Reading a nanobody interface through its substitutions

The target is a DUF4157 domain-containing protein from Bacteroidota, possibly a single domain of it.

Target sequence: MRFKGFLLNIPSLWVDGMALFPFILSRRKTPSRYFLNHERIHLKQQLELGLVIFYVWYFVEYLIRLAQYRKHYLAYLHISFEKEAYTHERDLGYLRKRRFCAWWKYL

Starting nanobody, numbered sequentially along the chain: DVQLVESGGGLVQPGGSLRLSCVASGFSFEAYEMGWVRQAPGKGLEWVSDIGVFGNTHYADSVKGRFAISRDNAKNTLYLQMNRLKPEDTAVYYCARHSLEYYDDDLEDIEIAGQGTQVTVSS

Co-folded model of the target and the binder:
């Protein structure tokens, strides 16, 4: 299934964008293809874990990385889900070849 | 205040090599995708290469296989190894920091803060 998510434009969004399976929330009306690819990687991660477990794991990992790096932006970047997404966001064919739970390799 | 200081340019004969360096300060270098752009005389900016925060590299078709981008986060330094240089590589080369916002155009997300370094390839 080539599920790409349902795009919702929310101009008042407090972040540039986020994935909430099955939705991609975007502050921009016409987000870039790299933004969409990045968020679609997160939709796949959320499908694999379930939305609740994904965000619980995300926040726990964020706290661990924050203790490790002591800086918000480094902690964010080194969350395994984000590391996978940033590594592959420019590869528009990545999701066709992505293995199940590929984020695991970025722990 | 972001500072990017490029060096390593010069005059070189066709087929020669140069290694460019860019020392960054005023921001957390390790958190940004970085790249190189160049401007030939009388022409606009041309994207050359970039390197992601986790080391993934991308190259313009015109330089692929000849140029190699790298970074050393411990030294806040970005590198560009340029091999098999051609006269058409003559340009001012600028170190660029990518914006945290997404765009489809490779040139629209870049921030240039340095003076650049001149590379001249001539007989």
């Amino acid at each position: 299934m080539r599920f790409k998510g349902f795009l919702l434009n929310i101009p008042s969004l407090w972040v540039d964008g986020m994935a909430l399976f099955p939705f991609i929330l975007s502050r921009r009306k016409t987000p870039s293809r790299y933004f969409l690819n990045h968020e679609r990687i997160h939709l796949k991660q959320q499908l694999e874990l379930g939305l609740v477990i994904f965000y619980v794991w995300y926040f726990v990992e964020y706290l661990i990385r924050l203790a490790q790096y002591r800086k918000h932006y480094l902690a964010y970047l080194h969350i395994s889900f984000e590391k996978e997404a940033y590594t592959h966001e420019r590869d528009l064919g990545y999701l066709r070849k992505r293995r199940f739970c590929a984020w695991w390799k970025y722990l | 205040d972001v500072q990017l200081v490029e060096s390593g340019g010069g005059l070189v004969q066709p087929g020669g090599s140069l290694r460019l360096s860019c020392v960054a300060s005023g921001f957390s270098f390790e958190a940004y995708e970085m790249g190189w752009v160049r401007q030939a005389p009388g022409k606009g900016l041309e994207w050359v290469s970039d390197i992601g925060v986790f080391g993934n590299t991308h190259y313009a078709d015109s330089v692929k296989g000849r140029f190699a981008i790298s970074r050393d986060n411990a030294k806040n330094t970005l590198y560009l190894q340029m091999n098999r240089l051609k006269p058409e590589d003559t340009a001012v080369y600028y170190c660029a920091r990518h914006s945290l916002e997404y765009y489809d155009d490779d040139l629209e997300d870049i921030e240039i803060a340095g003076q650049g370094t001149q590379v001249t390839v001539s007989s």

All structures and outcomes here are computed rather than measured, and real binding may differ.

Does changing the binder's Glu30 to Gly and Tyr102 to Pro enhance predicted affinity over the starting design? No, it diminishes it. Originally, Glu30 rests against target Leu74, while Tyr102 lies against target Tyr34, Phe35 and Glu89 and hydrogen bonds to His38, Glu89 and, through the backbone, Arg28. The variant cannot be placed reliably, and neither substitution can be blamed alone. The starting design remains the current lead.

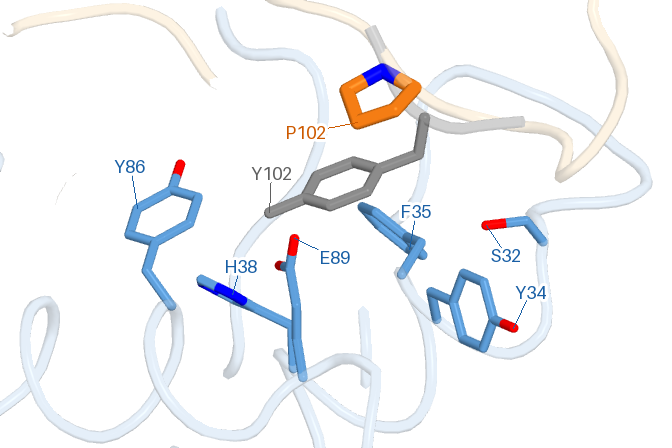
Tyr102 to Pro near target Tyr34, Phe35, His38 and Glu89, with the old side chain gray, the new one orange and target residues blue. In every panel, a dashed line is a polar contact in that particular model; only those that persist from model to model count as bonds in the text.

Is Glu33 to Trp predicted to improve on the current lead? No, it is a step backward. The binder's Glu33 forms a salt bridge with target Arg90, close to the like-charged Glu89. With tryptophan, the binding geometry becomes uncertain, perhaps because the rigid double ring is too bulky here.

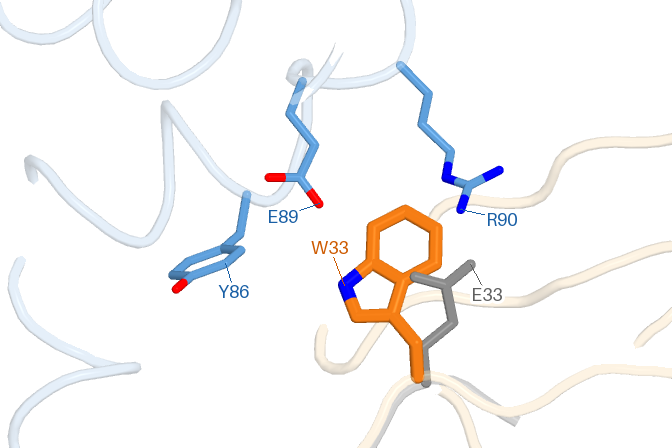
Glu33 to Trp near target Tyr86, Glu89 and Arg90.

Does the Glu30 to Phe variant lose affinity in the model? Yes, affinity is lost. Glutamate leans on target Leu74, whereas the phenylalanine variant finds no convincing placement. A hydrophobic neighbor apparently does not guarantee that an aromatic ring will fit.

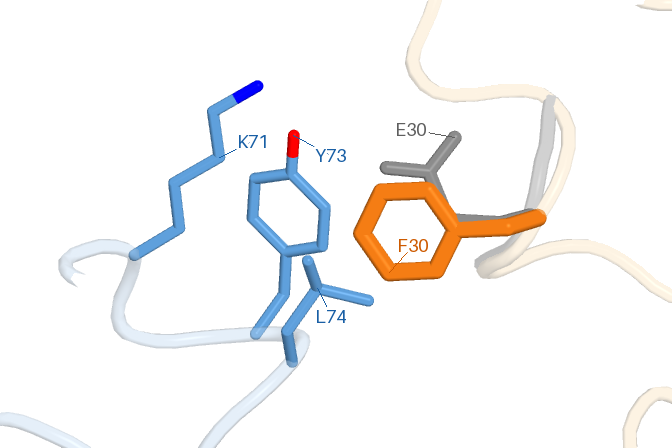
Glu30 to Phe, overlaid on the earlier design's pose, near target Lys71, Tyr73 and Leu74.

How would Tyr102 to Leu change the modelled interaction? It would leave it about the same. Leucine still meets target Tyr34, Phe35 and Glu89, keeps the backbone hydrogen bond to Arg28 and adds one to Ser32. The bonds to target His38 and Glu89 disappear, as do binder Asp50's salt bridge to target Arg90 and binder Tyr103's bond to target Arg28. The tyrosine hydroxyl seems dispensable, but with no gain, the current lead stands.

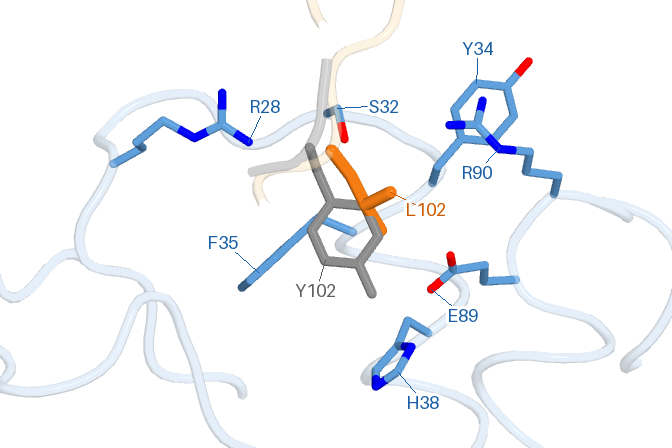
Tyr102 to Leu near target Arg28, Ser32, Tyr34, Phe35 and Glu89.

Does Ala31 to Trp weaken the predicted interaction? No, it is essentially unaffected. Both side chains touch target Tyr73, so the larger one finds no new partner. Meanwhile, binder Ser28 loses its hold on that tyrosine, and binder Tyr103 its bond to target Arg28. Alanine stays.

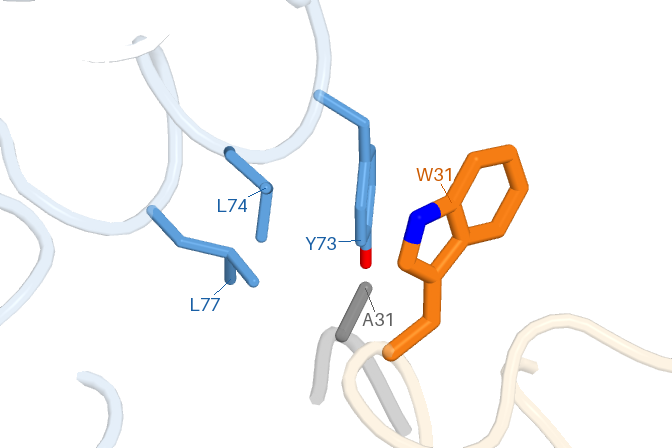
Ala31 to Trp near target Tyr73, Leu74 and Leu77.

True or false: with Val53 to Ile and Leu100 to Pro, the nanobody is expected to bind less well than the current lead? True. Neither original residue holds a steady contact with the target, yet the variant has no dependable binding mode. Proline might distort its loop, but this round cannot separate the two substitutions.

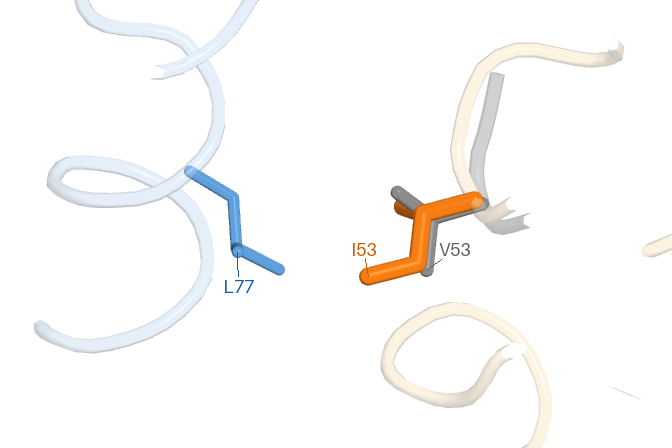
Val53 to Ile near target Leu77.

Does the Phe54 to Glu variant show enhanced affinity in the prediction? No, diminished. The binder's Phe54 nestles among target Leu77, His78, Lys83 and Tyr86, and with glutamate the complex is poorly defined. A likely reason is that a carboxylate is costly to pull out of water and cannot replace the ring's broad nonpolar face.

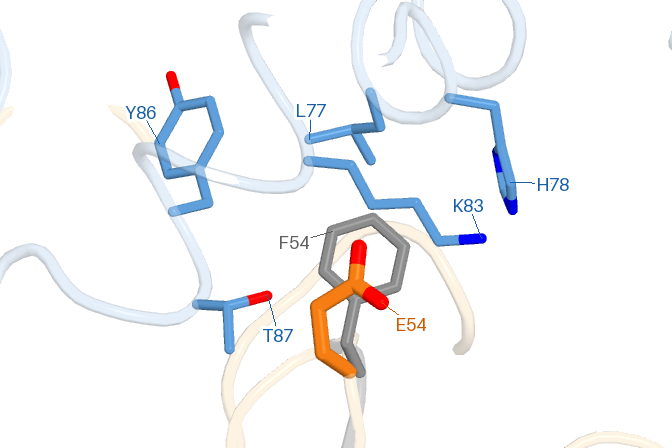
Phe54 to Glu, overlaid on the earlier design's pose, near target Leu77, His78, Lys83 and Tyr86.

Is Ala31 to Tyr a predicted improvement on the current lead? Yes, an improvement. Alanine reaches only target Tyr73, while tyrosine also covers Leu74 on the same helix. That wider hydrophobic contact plausibly outweighs the loss of binder Ser28's hydrogen bond and packing with target Tyr73. This variant becomes the current lead.

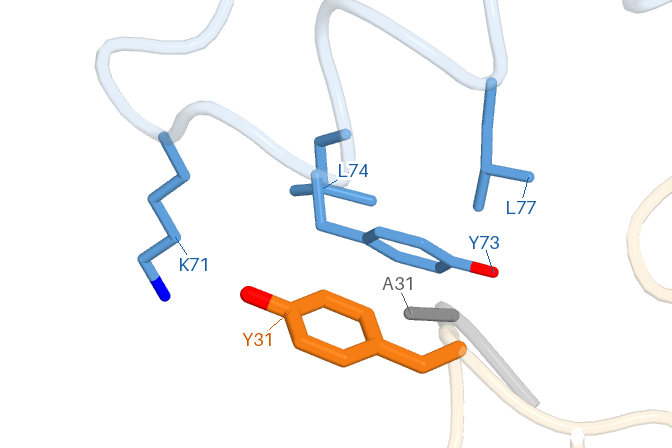
Ala31 to Tyr near target Lys71, Tyr73, Leu74 and Leu77.

Does the Phe54 to Leu variant lose computed affinity? Yes, a great deal. Phenylalanine's fit against target Leu77, His78, Lys83 and Tyr86 gives way to an unreliable pose. Since leucine is also hydrophobic, the site appears to depend on the size and flat shape of the ring.

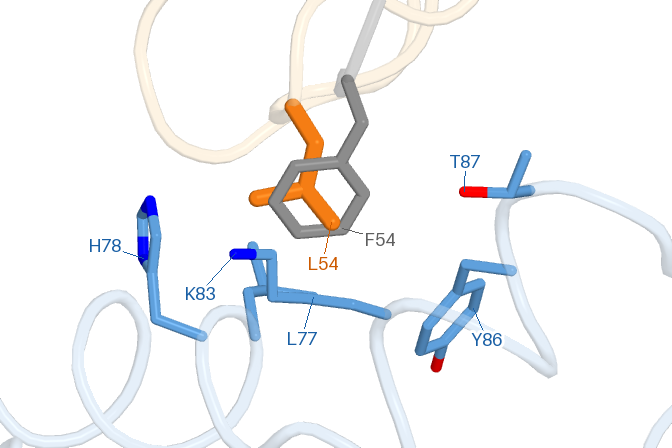
Phe54 to Leu near target Leu77, His78, Lys83 and Tyr86.

How would Tyr102 to His change the predicted interaction? It likely wouldn't change its strength. Histidine settles against target Tyr86, giving up tyrosine's contacts with Arg28, Tyr34, Phe35, His38 and Glu89. The contacts do not explain why that trade costs so little. The current lead keeps Tyr102.

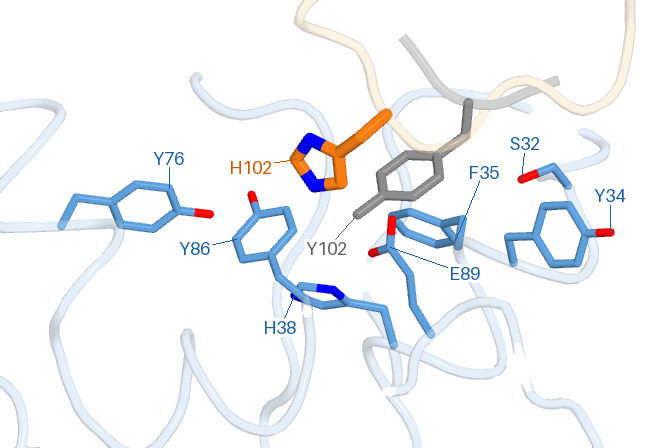
Tyr102 to His near target Tyr34, Phe35, His38, Tyr86 and Glu89.

Does His98 to Glu weaken the modelled interaction? Yes, severely. The binder's His98 only grazes target Arg90 in the current lead. Glutamate could in principle pair with that arginine, but no trustworthy complex emerges. One possibility is that another acid is unwelcome where binder Glu33 and Asp50 already gather.

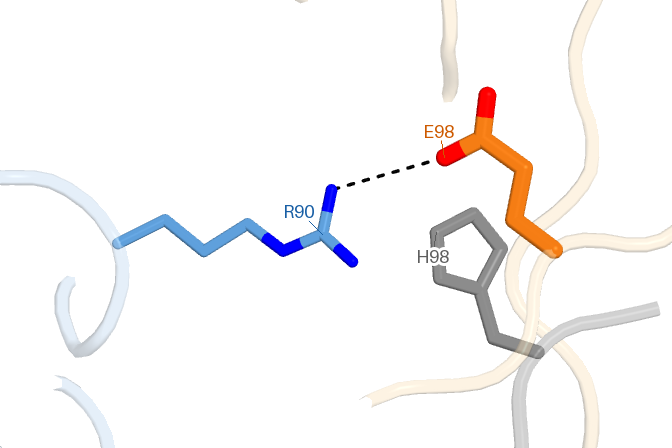
His98 to Glu near target Arg90.

Is Phe54 to Tyr expected to improve on the current lead? No, it is a step backward. Tyrosine keeps the packing against target Leu77, His78, Lys83 and Tyr86 and adds a hydrogen bond to the Leu77 backbone. However, binder Asn56 loses its packing and hydrogen bond with target Thr87, and binder Glu33 is no longer near target Glu89. Making room for the hydroxyl may shift the surrounding interface.

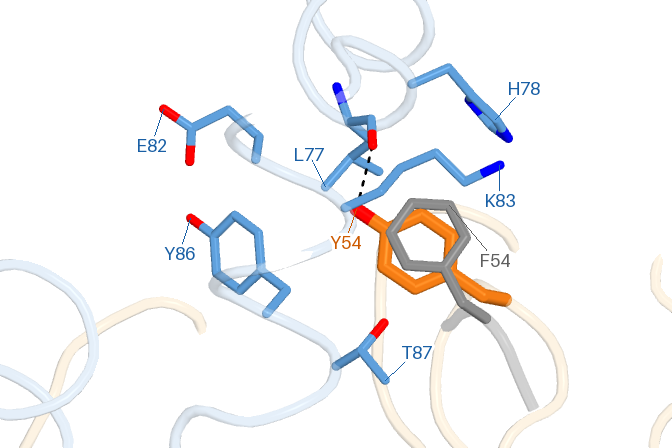
Phe54 to Tyr near target Leu77, His78, Lys83, Tyr86 and Thr87.

Does the Glu33 to Met variant lose predicted affinity? No, it gains affinity. Glutamate's salt bridge to target Arg90 comes with a like charge nearby, target Glu89. Neutral methionine lies against Arg90 instead, probably relieving the repulsion while flexing into a space that tryptophan could not use. Met33 joins Tyr31 in the current lead.

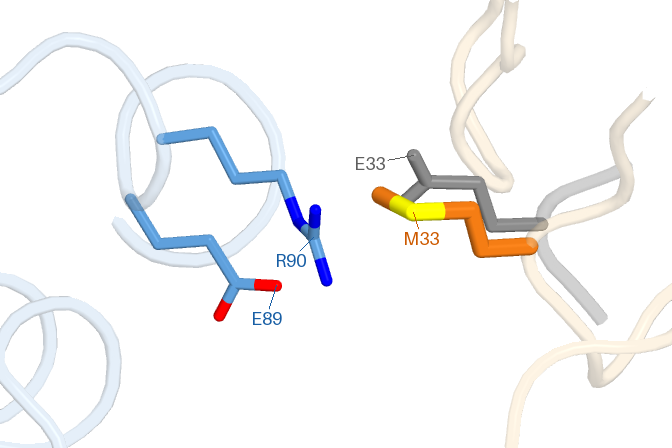
Glu33 to Met near target Glu89 and Arg90.

How would Tyr31 to Arg change the computed interaction? It would weaken it. Arginine keeps the contact with target Tyr73 but lets go of Leu74. Binder Ser28 regains its contacts with target Tyr73, and binder Glu30 adds a hydrogen bond there, without making up the difference. Of the residues tried at position 31, only tyrosine reaches Leu74, which may explain its advantage.

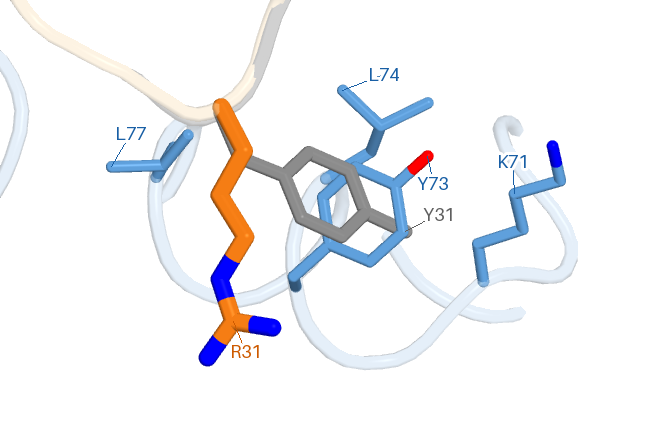
Tyr31 to Arg near target Lys71, Tyr73, Leu74 and Leu77.

Does Phe54 to Gln weaken the predicted interaction? Yes, by a wide margin. Glutamine hydrogen bonds to the backbone of target Leu77 and touches Lys83, Tyr86 and Thr87, but the ring's packing against Leu77 and His78 is gone. A polar bond seems a poor exchange for a snug aromatic fit.

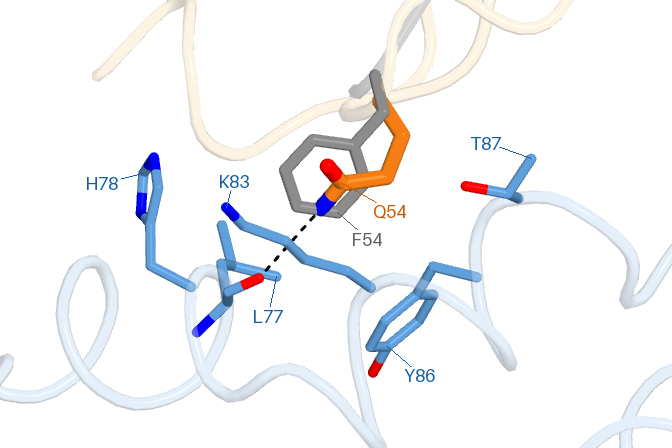
Phe54 to Gln near target Leu77, His78, Lys83, Tyr86 and Thr87.

True or false: with Leu100 to Tyr, the nanobody no longer binds as well as the current lead? True, it is predicted to bind far less well. Leucine just brushes target Asp16 and Tyr73, whereas tyrosine presses against Tyr73 and hydrogen bonds to it. Elsewhere, binder Tyr102 loses its bond to target His38, binder Asp104 its packing with target Ser32, and binder Asp109 its salt bridge to target Arg90. The larger residue may pull the whole loop out of position.

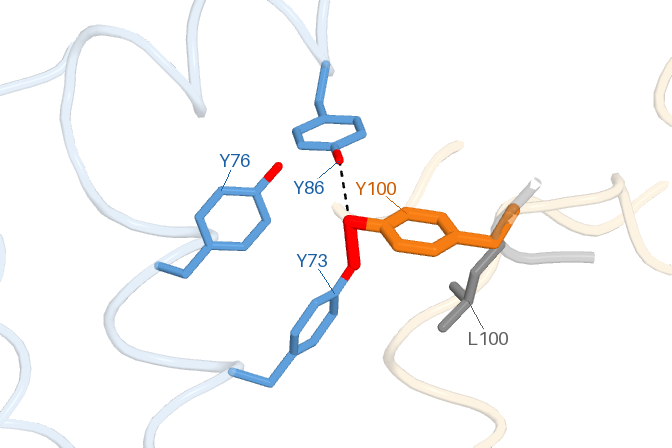
Leu100 to Tyr near target Tyr73, Tyr76 and Tyr86.

Does combining Asp106 to Pro with Asp109 to Ser enhance predicted affinity? Yes, it does. Both binder aspartates give up salt bridges with target Arg90, which Pro106 only skims, and Ser109 has no lasting target contact. Binder Asp104 gains a hydrogen bond to target Ser32. A stiffer loop or less crowded negative charge could be responsible, though neither substitution is tested alone. Both enter the current lead.

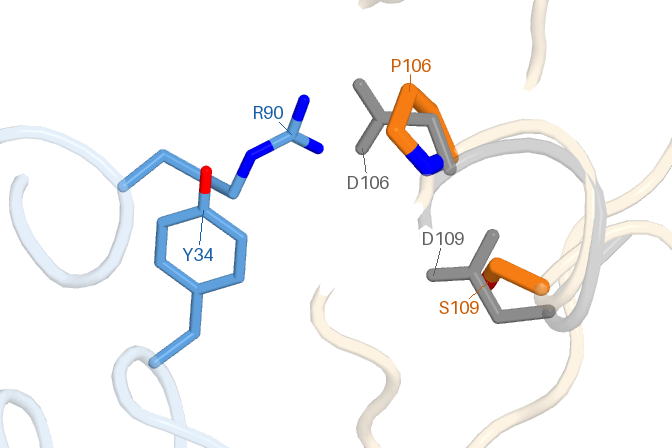
Asp106 to Pro and Asp109 to Ser near target Tyr34 and Arg90.

On this updated lead, is Phe54 to Tyr a predicted improvement? No, it is a large step backward. Tyrosine again bonds to the backbone of target Leu77 and stays against Leu77, Lys83 and Tyr86, but it loses His78, and binder Asp104 loses its bond to target Ser32. As before, the hydroxyl appears to disturb contacts beyond its own site.

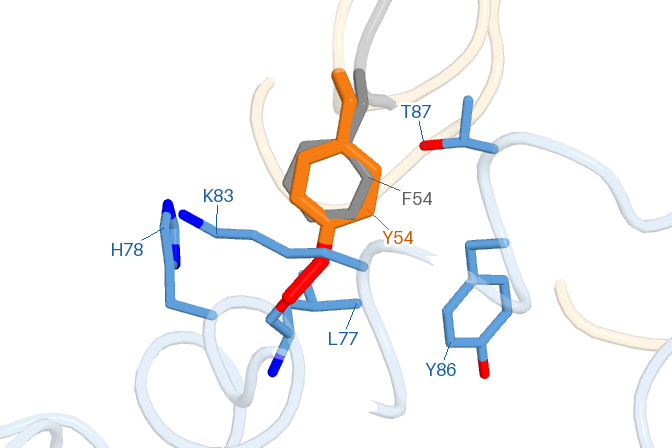
Phe54 to Tyr near target Leu77, His78, Lys83 and Tyr86.

The best design overall carries Ala31 to Tyr, Glu33 to Met, Asp106 to Pro and Asp109 to Ser. It ranks far above the start, and its interface is predicted with confidence.

Final sequence: DVQLVESGGGLVQPGGSLRLSCVASGFSFEYYMMGWVRQAPGKGLEWVSDIGVFGNTHYADSVKGRFAISRDNAKNTLYLQMNRLKPEDTAVYYCARHSLEYYDDPLESIEIAGQGTQVTVSS

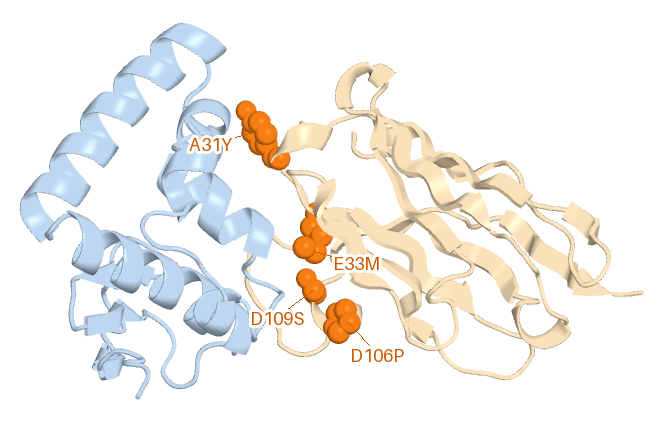
The final complex, with the target pale blue, the binder pale orange and the side chains that differ from the start as orange spheres.

The predictions favor a binder with well-fitted aromatic rings against the target's helices. Position 54 calls for phenylalanine among target Leu77, His78, Lys83 and Tyr86, and position 31 does best with a tyrosine spanning target Tyr73 and Leu74. Around target Arg90, the favored binder keeps Asp50 and His58 in contact but carries fewer acids, with a flexible, neutral methionine at 33 and the pairing of Pro106 and Ser109.

Polar contacts complete the modelled interface, with binder Asn56 holding target Thr87 and binder Asp104 engaging target Ser32 and Arg33. Binder Tyr102 sits against target Tyr34, Phe35 and Glu89, although leucine or histidine serves about as well. The predictions argue against replacing the binder's Phe54, even with tyrosine, against an acid at 98, and against bulky aromatics at 30, 33 or 100. On this target, an added hydrogen bond is not expected to pay off when it costs well-fitted packing.